The target is the flagellar protein FliT from Bacillaceae.

Target sequence: MEELLKGIYELTVKMKHCLHVGDFEDFEKLTDERNTLMSKVDEMKIKEKNYVYSSQEQQWLKNTLTIDQHMAPLLEEKLIETRVLLNQLKKQKQVSQQYRPIITQTSGIFLDSKR

Starting minibinder sequence: DSEEEEDMEELEKAVKRLREELEEAEEELEKAKDDGDKEELKIEIPLLKIQILVLKFKISQLQLESIMYEDADDLDEEEKKKN

Modelled complex:
């Protein structure tokens, strides 16, 4: 058990590094590897119902969770950055019509947005 | 807990749908002959990939939490609400 939880922690550290350097392909690969180890933890807990983690095992899990909480906003930041770039490219294609009809469509709350 | 399993099922469905959208966008990029269409797809494809990563990471976080909190009540909400 402890070796699996330590391996999960080590993979999680590498995942955070991948986010910092922008290596999303390795991040996804490491996520899949981590999930494989978590499945093995589940298998061991199925065989030993009511498994109790040791203090060291709990520490590996807590350290992993702390890193995960730090990674979540980093990944959201990358998502926002990519959306901003897409919107900027769409604005470079802007038509002058975009400033007249859409801006004056504050009353456009009435417009059916299905279009 | 059955609520967490439903959240994972919804996230997994969303991942599957986004992968289908990604495949369609990649096919459209190969078929596209207009430079304007190509440029939009070249940005939409990375956006879809990052959206997939966000969802896959959320699924992985739920698995980690499930491993940590499986019927064990290490969540002592009275004492550890703040720490």
């Amino acid at each position: 058990m402890e070796e699996l939880l330590k391996g999960i922690y080590e993979l999680t550290v590498k995942m955070k590094h991948c986010l910092h350097v922008g290596d999303f392909e390795d991040f996804e690969k490491l996520t899949d590897e981590r999930n494989t180890l978590m499945s093995k933890v589940d298998e061991m807990k199925i065989k030993e119902k009511n498994y109790v983690y040791s203090s060291q095992e709990q520490q590996w899990l807590k350290n992993t969770l702390t890193i995960d909480q730090h990674m979540a906003p980093l990944l959201e930041e990358k998502l926002i950055e990519t959306r901003v770039l897409l919107n900027q490219l769409k604005k470079q294609k802007q038509v002058s019509q975009q400033y007249r009809p859409i801006i004056t469509q504050t009353s456009g709350i009435f417009l059916d947005s299905k279009r | 807990d059955s609520e967490e399993e439903e959240d994972m099922e919804e996230l997994e469905k969303a991942v599957k749908r986004l992968r289908e959208e990604l495949e369609e966008a990649e096919e459209e990029l190969e078929k596209a002959k207009d430079d304007g269409d190509k440029e939009e797809l070249k940005i939409e494809i990375p956006l879809l990939k990052i959206q997939i990563l966000v969802l896959k990471f959320k699924i992985s976080q739920l698995q980690l939490e499930s491993i940590m909190y499986e019927d064990a009540d290490d969540l002592d909400e009275e004492e550890k609400k703040k720490n």

All structures and effects on binding described here are predictions, as none of these binders has been made or assayed.

The first mutant carries L64->I and E70->D in binder helix 3, where L64 packs against target M38, T64, L65 and D68, and E70 forms a salt bridge with target K45. It performs on a par with the starting design in silico and is not kept. In a shifted pose, I64 retains M38 and T64 but trades L65 and D68 for R34, while D70 still pairs with K45. Both substitutions preserve side-chain chemistry, which may explain the tolerance.

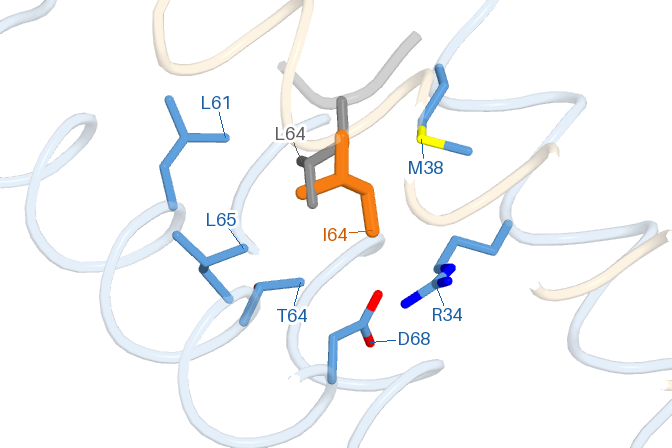
L64->I with target R34, M38, L61, T64, L65 and D68; in close-ups the old side chain is gray, the new one orange and the target blue. Only one of the repeated predictions is pictured each time, with dashes for its possible hydrogen bonds; the discussion ignores those that don't recur across predictions.

D74->N removes a charge from a helix 3 residue that only grazes target Q58. In silico, the mutant is level with the starting design. N74 has no stable target contact, and although binder D71 now meets target Y53, position 74 appears peripheral.

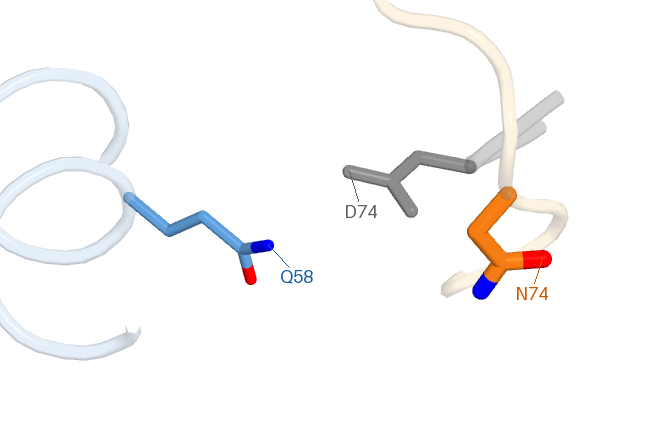
D74->N with target Q58.

In binder helix 2, R19->M replaces an arginine that forms a salt bridge with target E28. Computed performance is essentially unchanged. M19 makes no lasting contact and the pose shifts. The bridge may be dispensable because binder K56 also pairs with E28.

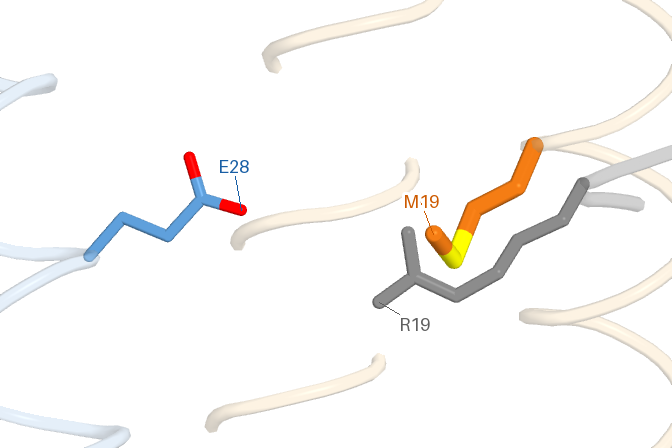
R19->M with target E28.

F57->L and S60->K alter the middle of helix 3. F57 lies against target M15, F27, D68, M71, A72 and L75, and S60 hydrogen-bonds to target R34 and N35. This mutant underperforms the starting design in silico by a wide margin. No reliable pose emerges, so new contacts cannot be assigned. A long, positive lysine may fit poorly beside R34, but its effect cannot be separated here from the loss of the aromatic ring.

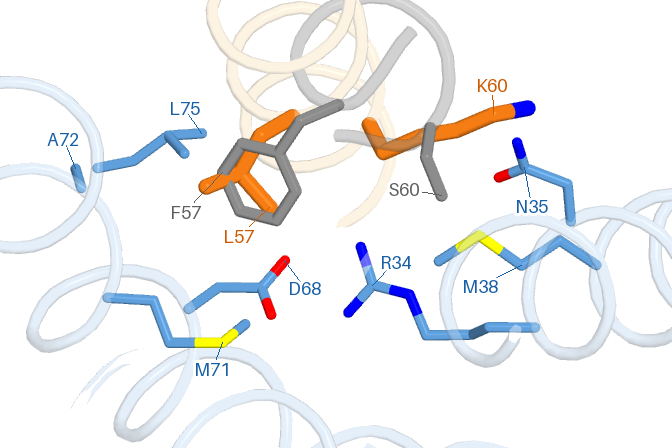
F57->L and S60->K with target R34, N35, M38, D68, M71, A72 and L75.

F57->L is next paired with K56->V, which removes a helix 3 lysine that packs against target E28 and forms salt bridges with E28 and D32. The result matches the starting design in silico. V56 touches target T31, while L57 keeps F27, M71, A72 and L75 but no longer reaches M15 or D68. Leucine apparently fills enough of this hydrophobic site, which points to S60->K, without isolating it, as the likelier cause of the preceding loss.

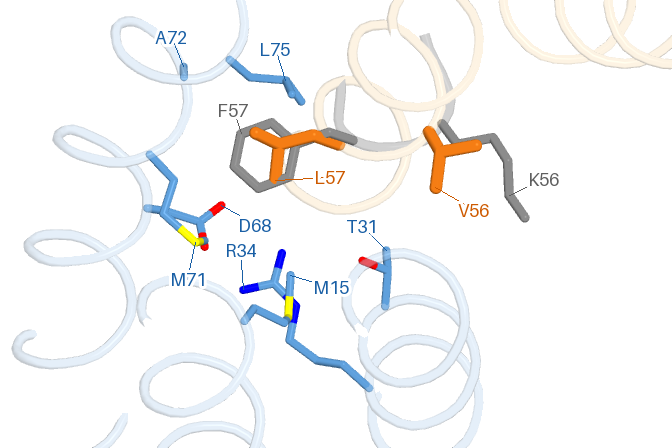
F57->L and K56->V with target M15, T31, R34, D68, M71, A72 and L75.

On its own, E70->D shortens the binder side chain paired with target K45. There is no appreciable change in silico. D70 here only brushes K45, suggesting that this salt bridge contributes little.

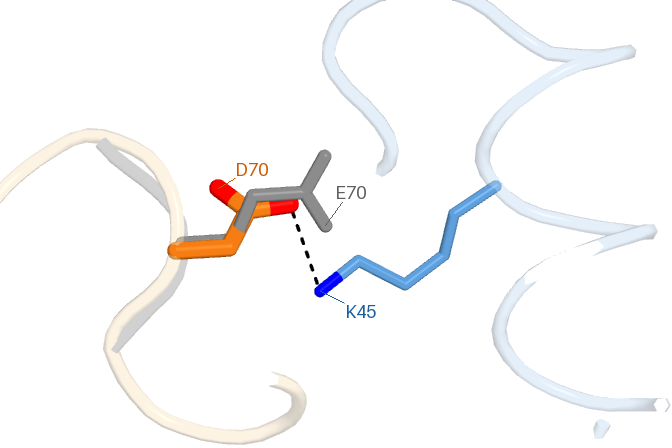
E70->D with target K45.

F57->V puts a small, branched residue in place of the ring that spans target M15, F27, D68, M71, A72 and L75. The mutant underperforms the starting design in silico. V57 reaches only F27 and L75, and the pose shifts, costing contacts with target T82, L86 and K93. Valine probably leaves too much of the site empty, whereas leucine still extends to M71 and A72.

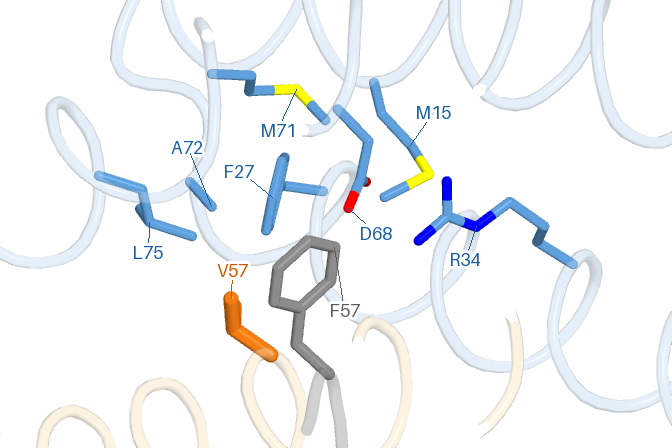
F57->V with target M15, F27, R34, D68, M71, A72 and L75.

Further along helix 3, M68->E and E70->Q replace a methionine resting on target L61 and L65 and the glutamate paired with target K45. In silico, the pair is neutral, and the starting design remains the best design so far. E68 touches only L65, and Q70 has no persistent contact. Neither the L61 contact from position 68 nor the salt bridge seems essential.

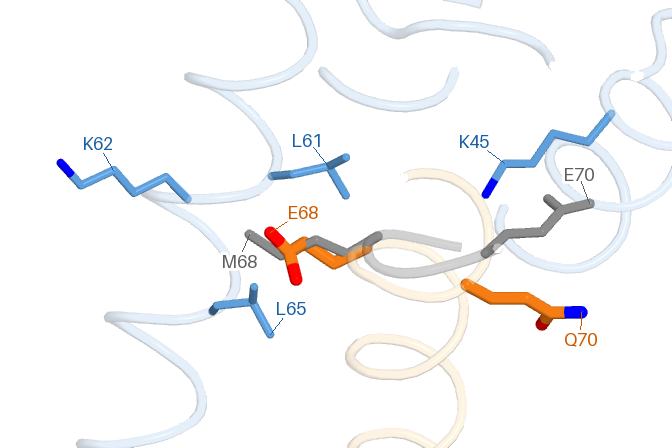
M68->E and E70->Q with target K45, L61, K62 and L65.

L53->T changes a helix 3 leucine that packs against target F24, F27 and E28. This mutant outperforms the starting design in silico and becomes the best design so far. T53 touches the same residues, while elsewhere binder L47 gains target L85, binder K58 forms a salt bridge with target E76, and contacts with R83, L86 and K93 are lost. The smaller side chain may let the helix settle more favorably against the target.

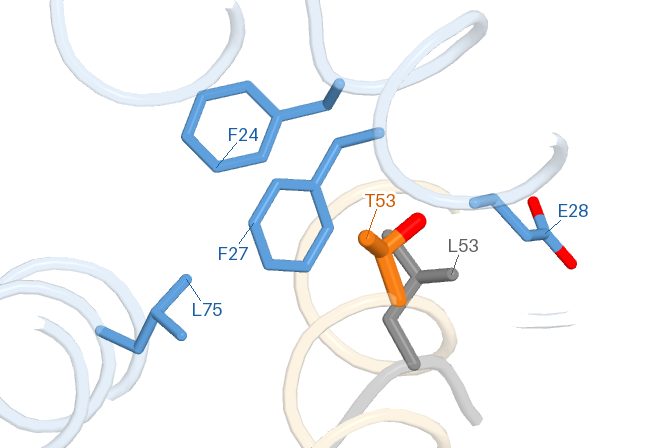
L53->T with target F24, F27, E28 and L75.

I67->L and M68->A are then added in helix 3. I67 packs against target M38, V41 and L61, with backbone hydrogen bonds to target K45 and Y53, and M68 contacts L61 and L65. The combination outperforms the best design so far in silico, so both substitutions are carried forward with T53. L67 retains M38, V41 and the hydrogen bonds, and A68 touches L65. Neither reaches L61, and binder E70 now lies near the like-charged target D42. The contacts do not explain the gain, which cannot be credited to either substitution alone.

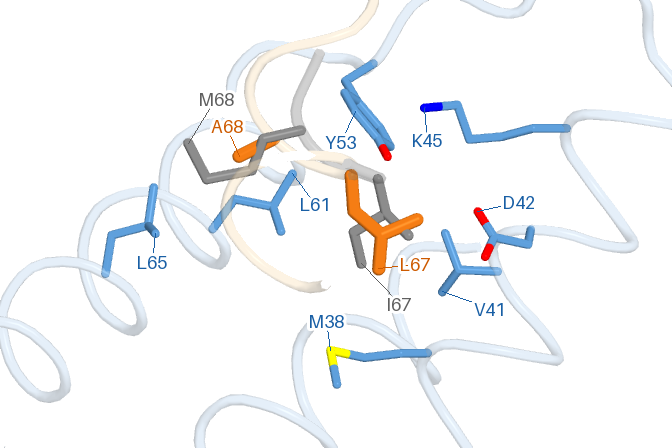
I67->L and M68->A with target M38, V41, D42, K45, Y53, L61 and L65.

I50->M introduces a longer, more flexible side chain where helix 3 meets target F24, K78 and T82. In silico, it underperforms the best design so far. M50 keeps those partners, but binder L48 and Q51 lose target L86, and Q51 loses its hydrogen bond to the backbone of target L79. Methionine may disturb the seating of this stretch of helix.

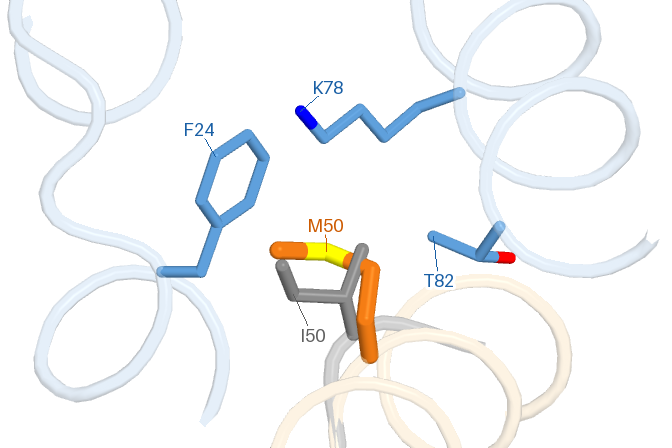
I50->M with target F24, K78 and T82.

T53->V and K58->N both lie in helix 3. In the best design so far, T53 packs against target F24, F27 and E28 and hydrogen-bonds to E28, while K58 pairs with target E76. The mutant holds even in silico and is not adopted. V53 preserves the packing without the hydrogen bond, and N58 has no stable contact. Since valine and threonine share a shape, the advantage over leucine probably reflects size more than the hydroxyl group.

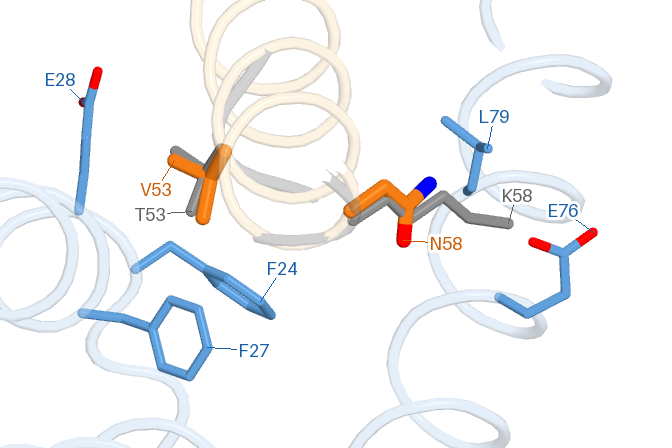
T53->V and K58->N with target F24, F27, E28, E76 and L79.

V54->M and A68->M enlarge two helix 3 residues, the first in contact with target L75 and L79, the second with target L65. The mutant markedly underperforms the best design so far in silico. M54 exchanges L79 for E76, M68 regains L61, and the pose shifts, breaking binder contacts with target K78, L86 and the L79 backbone. Crowding at position 54 is a plausible cause, as earlier designs accommodated M68, but neither substitution is isolated.

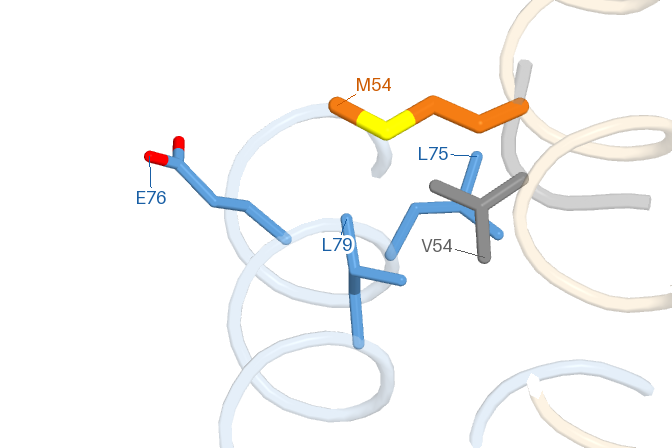
V54->M with target L75, E76 and L79.

K82->V affects the binder's C-terminal end, where the lysine has no stable target contact. Performance in silico stays about the same. V82 also makes none, consistent with a position outside the interface.

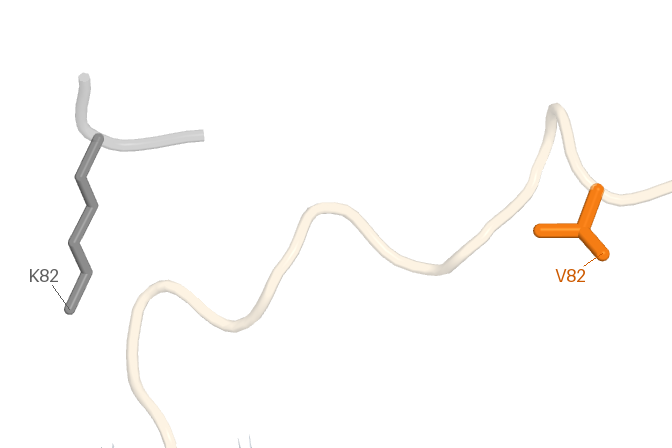
K82->V, with the old binder laid onto the new pose and no target residue close enough to be drawn.

L47->H replaces a helix 3 leucine nestled against target T82, L85 and L86. In silico, this single substitution severely underperforms the best design so far. H47 loses L85, the pose shifts, and binder L48 and Q51 come away from L86, with Q51 also losing its hydrogen bond to the L79 backbone. A flat, polar ring probably suits this leucine-rich patch poorly.

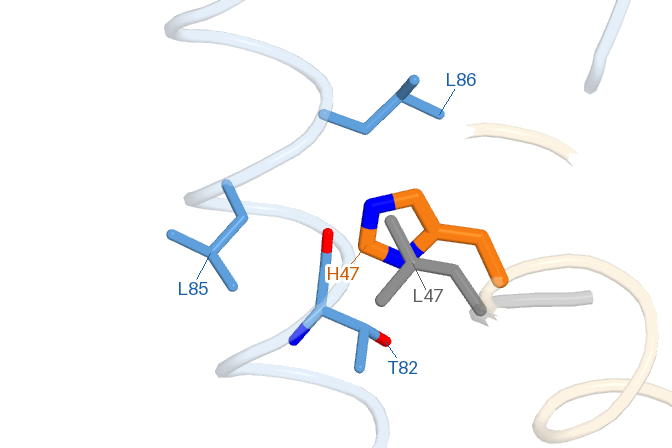
L47->H with target T82, L85 and L86.

Q63->M changes a helix 3 glutamine that makes only glancing contact with target N35 and M38. The mutant is comparable in silico to the best design so far. M63 packs against both residues, but the added contact brings no evident benefit.

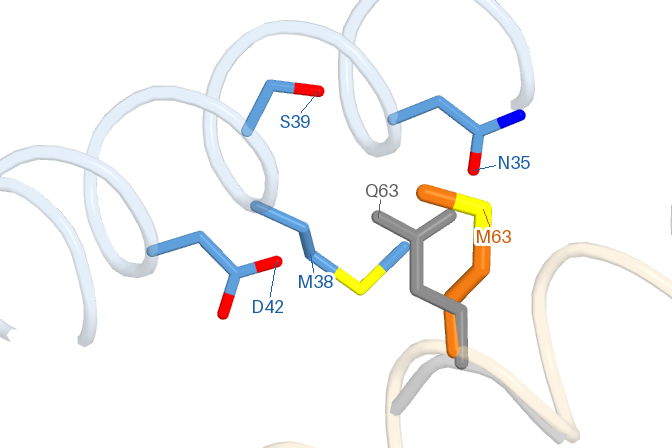
Q63->M with target N35, M38, S39 and D42.

Q63->M is also combined with E27->A, at a helix 2 position with no lasting target contact. This mutant neither outperforms nor underperforms the best design so far in silico. M63 again rests on target N35 and M38, and A27 makes no stable contact, so the glutamate appears unnecessary for the interface.

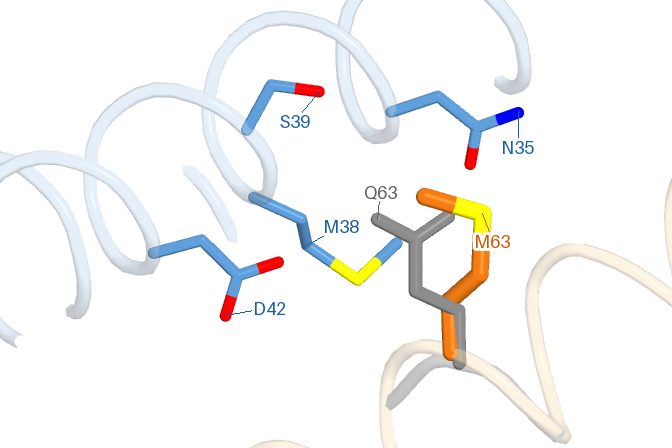
Q63->M, from the mutant that also carries E27->A, with target N35, M38, S39 and D42.

E44->L and I50->M alter a helix 3 glutamate that skims target L86 and L89 and the isoleucine packed against target F24, K78 and T82. Together they underperform the best design so far in silico. L44 packs against L89 and M50 keeps its partners, but the pose shifts. Binder L48 and Q51 again lose L86 and the L79 backbone, respectively, and T53 loses F24. The resemblance to I50->M alone suggests that methionine is responsible and that L44 does not compensate.

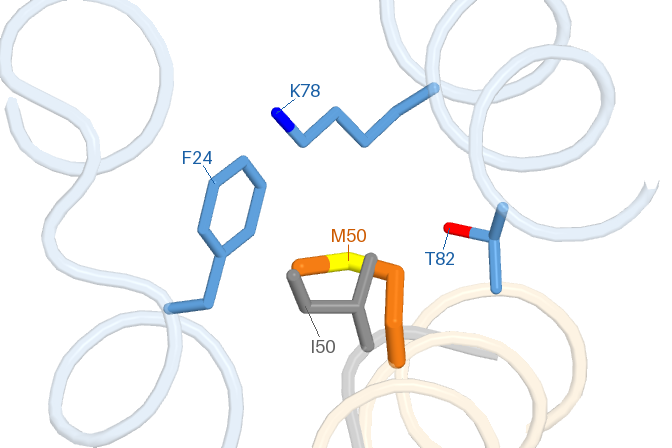
I50->M with target F24, K78 and T82.

K56->R exchanges the helix 3 lysine that packs against target E28 and pairs with E28 and D32 for another positive residue. In silico, the substitution makes little difference and is not retained. R56 loses the packing but keeps both salt bridges, as expected for a conserved charge.

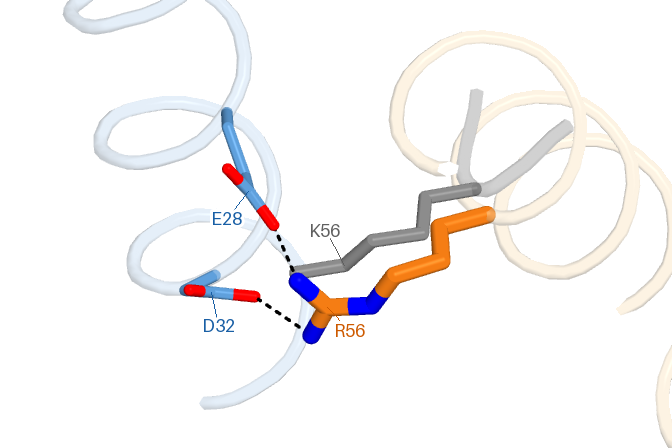
K56->R with target E28 and D32.

The best design overall carries L53->T, I67->L and M68->A, and it far outperforms the starting design in silico, with a confidently predicted interface.

Final sequence: DSEEEEDMEELEKAVKRLREELEEAEEELEKAKDDGDKEELKIEIPLLKIQITVLKFKISQLQLESLAYEDADDLDEEEKKKN

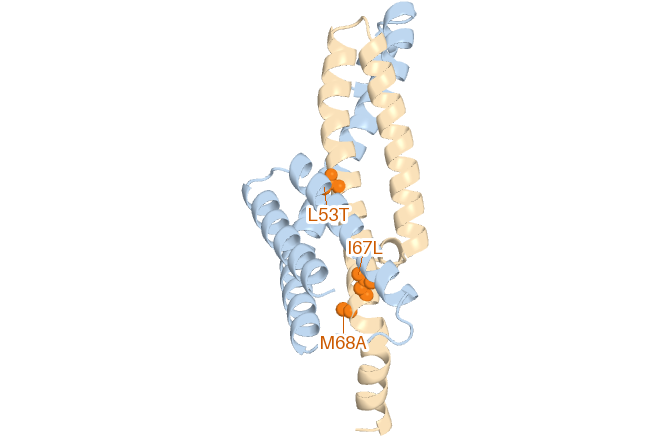
The final complex, with the target in pale blue, the binder in pale orange and the side chains that differ from the start as orange spheres.

Against FliT, the predictions favor one long helix presenting hydrophobic side chains of well-matched size. At binder position 47 they favor leucine against target T82, L85 and L86, and at 50 isoleucine against F24, K78 and T82. Position 53 suits a small branched residue, threonine or valine, beside F24, F27 and E28, while valine at 54 fits against L75 and L79. Position 57 calls for phenylalanine, or possibly leucine, in the site lined by F27, M71, A72 and L75. Further along, the favored arrangement has leucine or isoleucine at 64 against M38, with L67 and A68 together covering M38, V41 and L65.

The best design also has hydrogen bonds from binder Q51 to target L79 and T82 and from binder S60 to target R34 and N35. Salt bridges from binder positions 19, 56, 58 and 70 appear individually dispensable. The predictions disfavor histidine at 47, methionine at 50 and valine at 57. Lysine at 60 and methionine at 54 also warrant caution, although each was examined only alongside another substitution.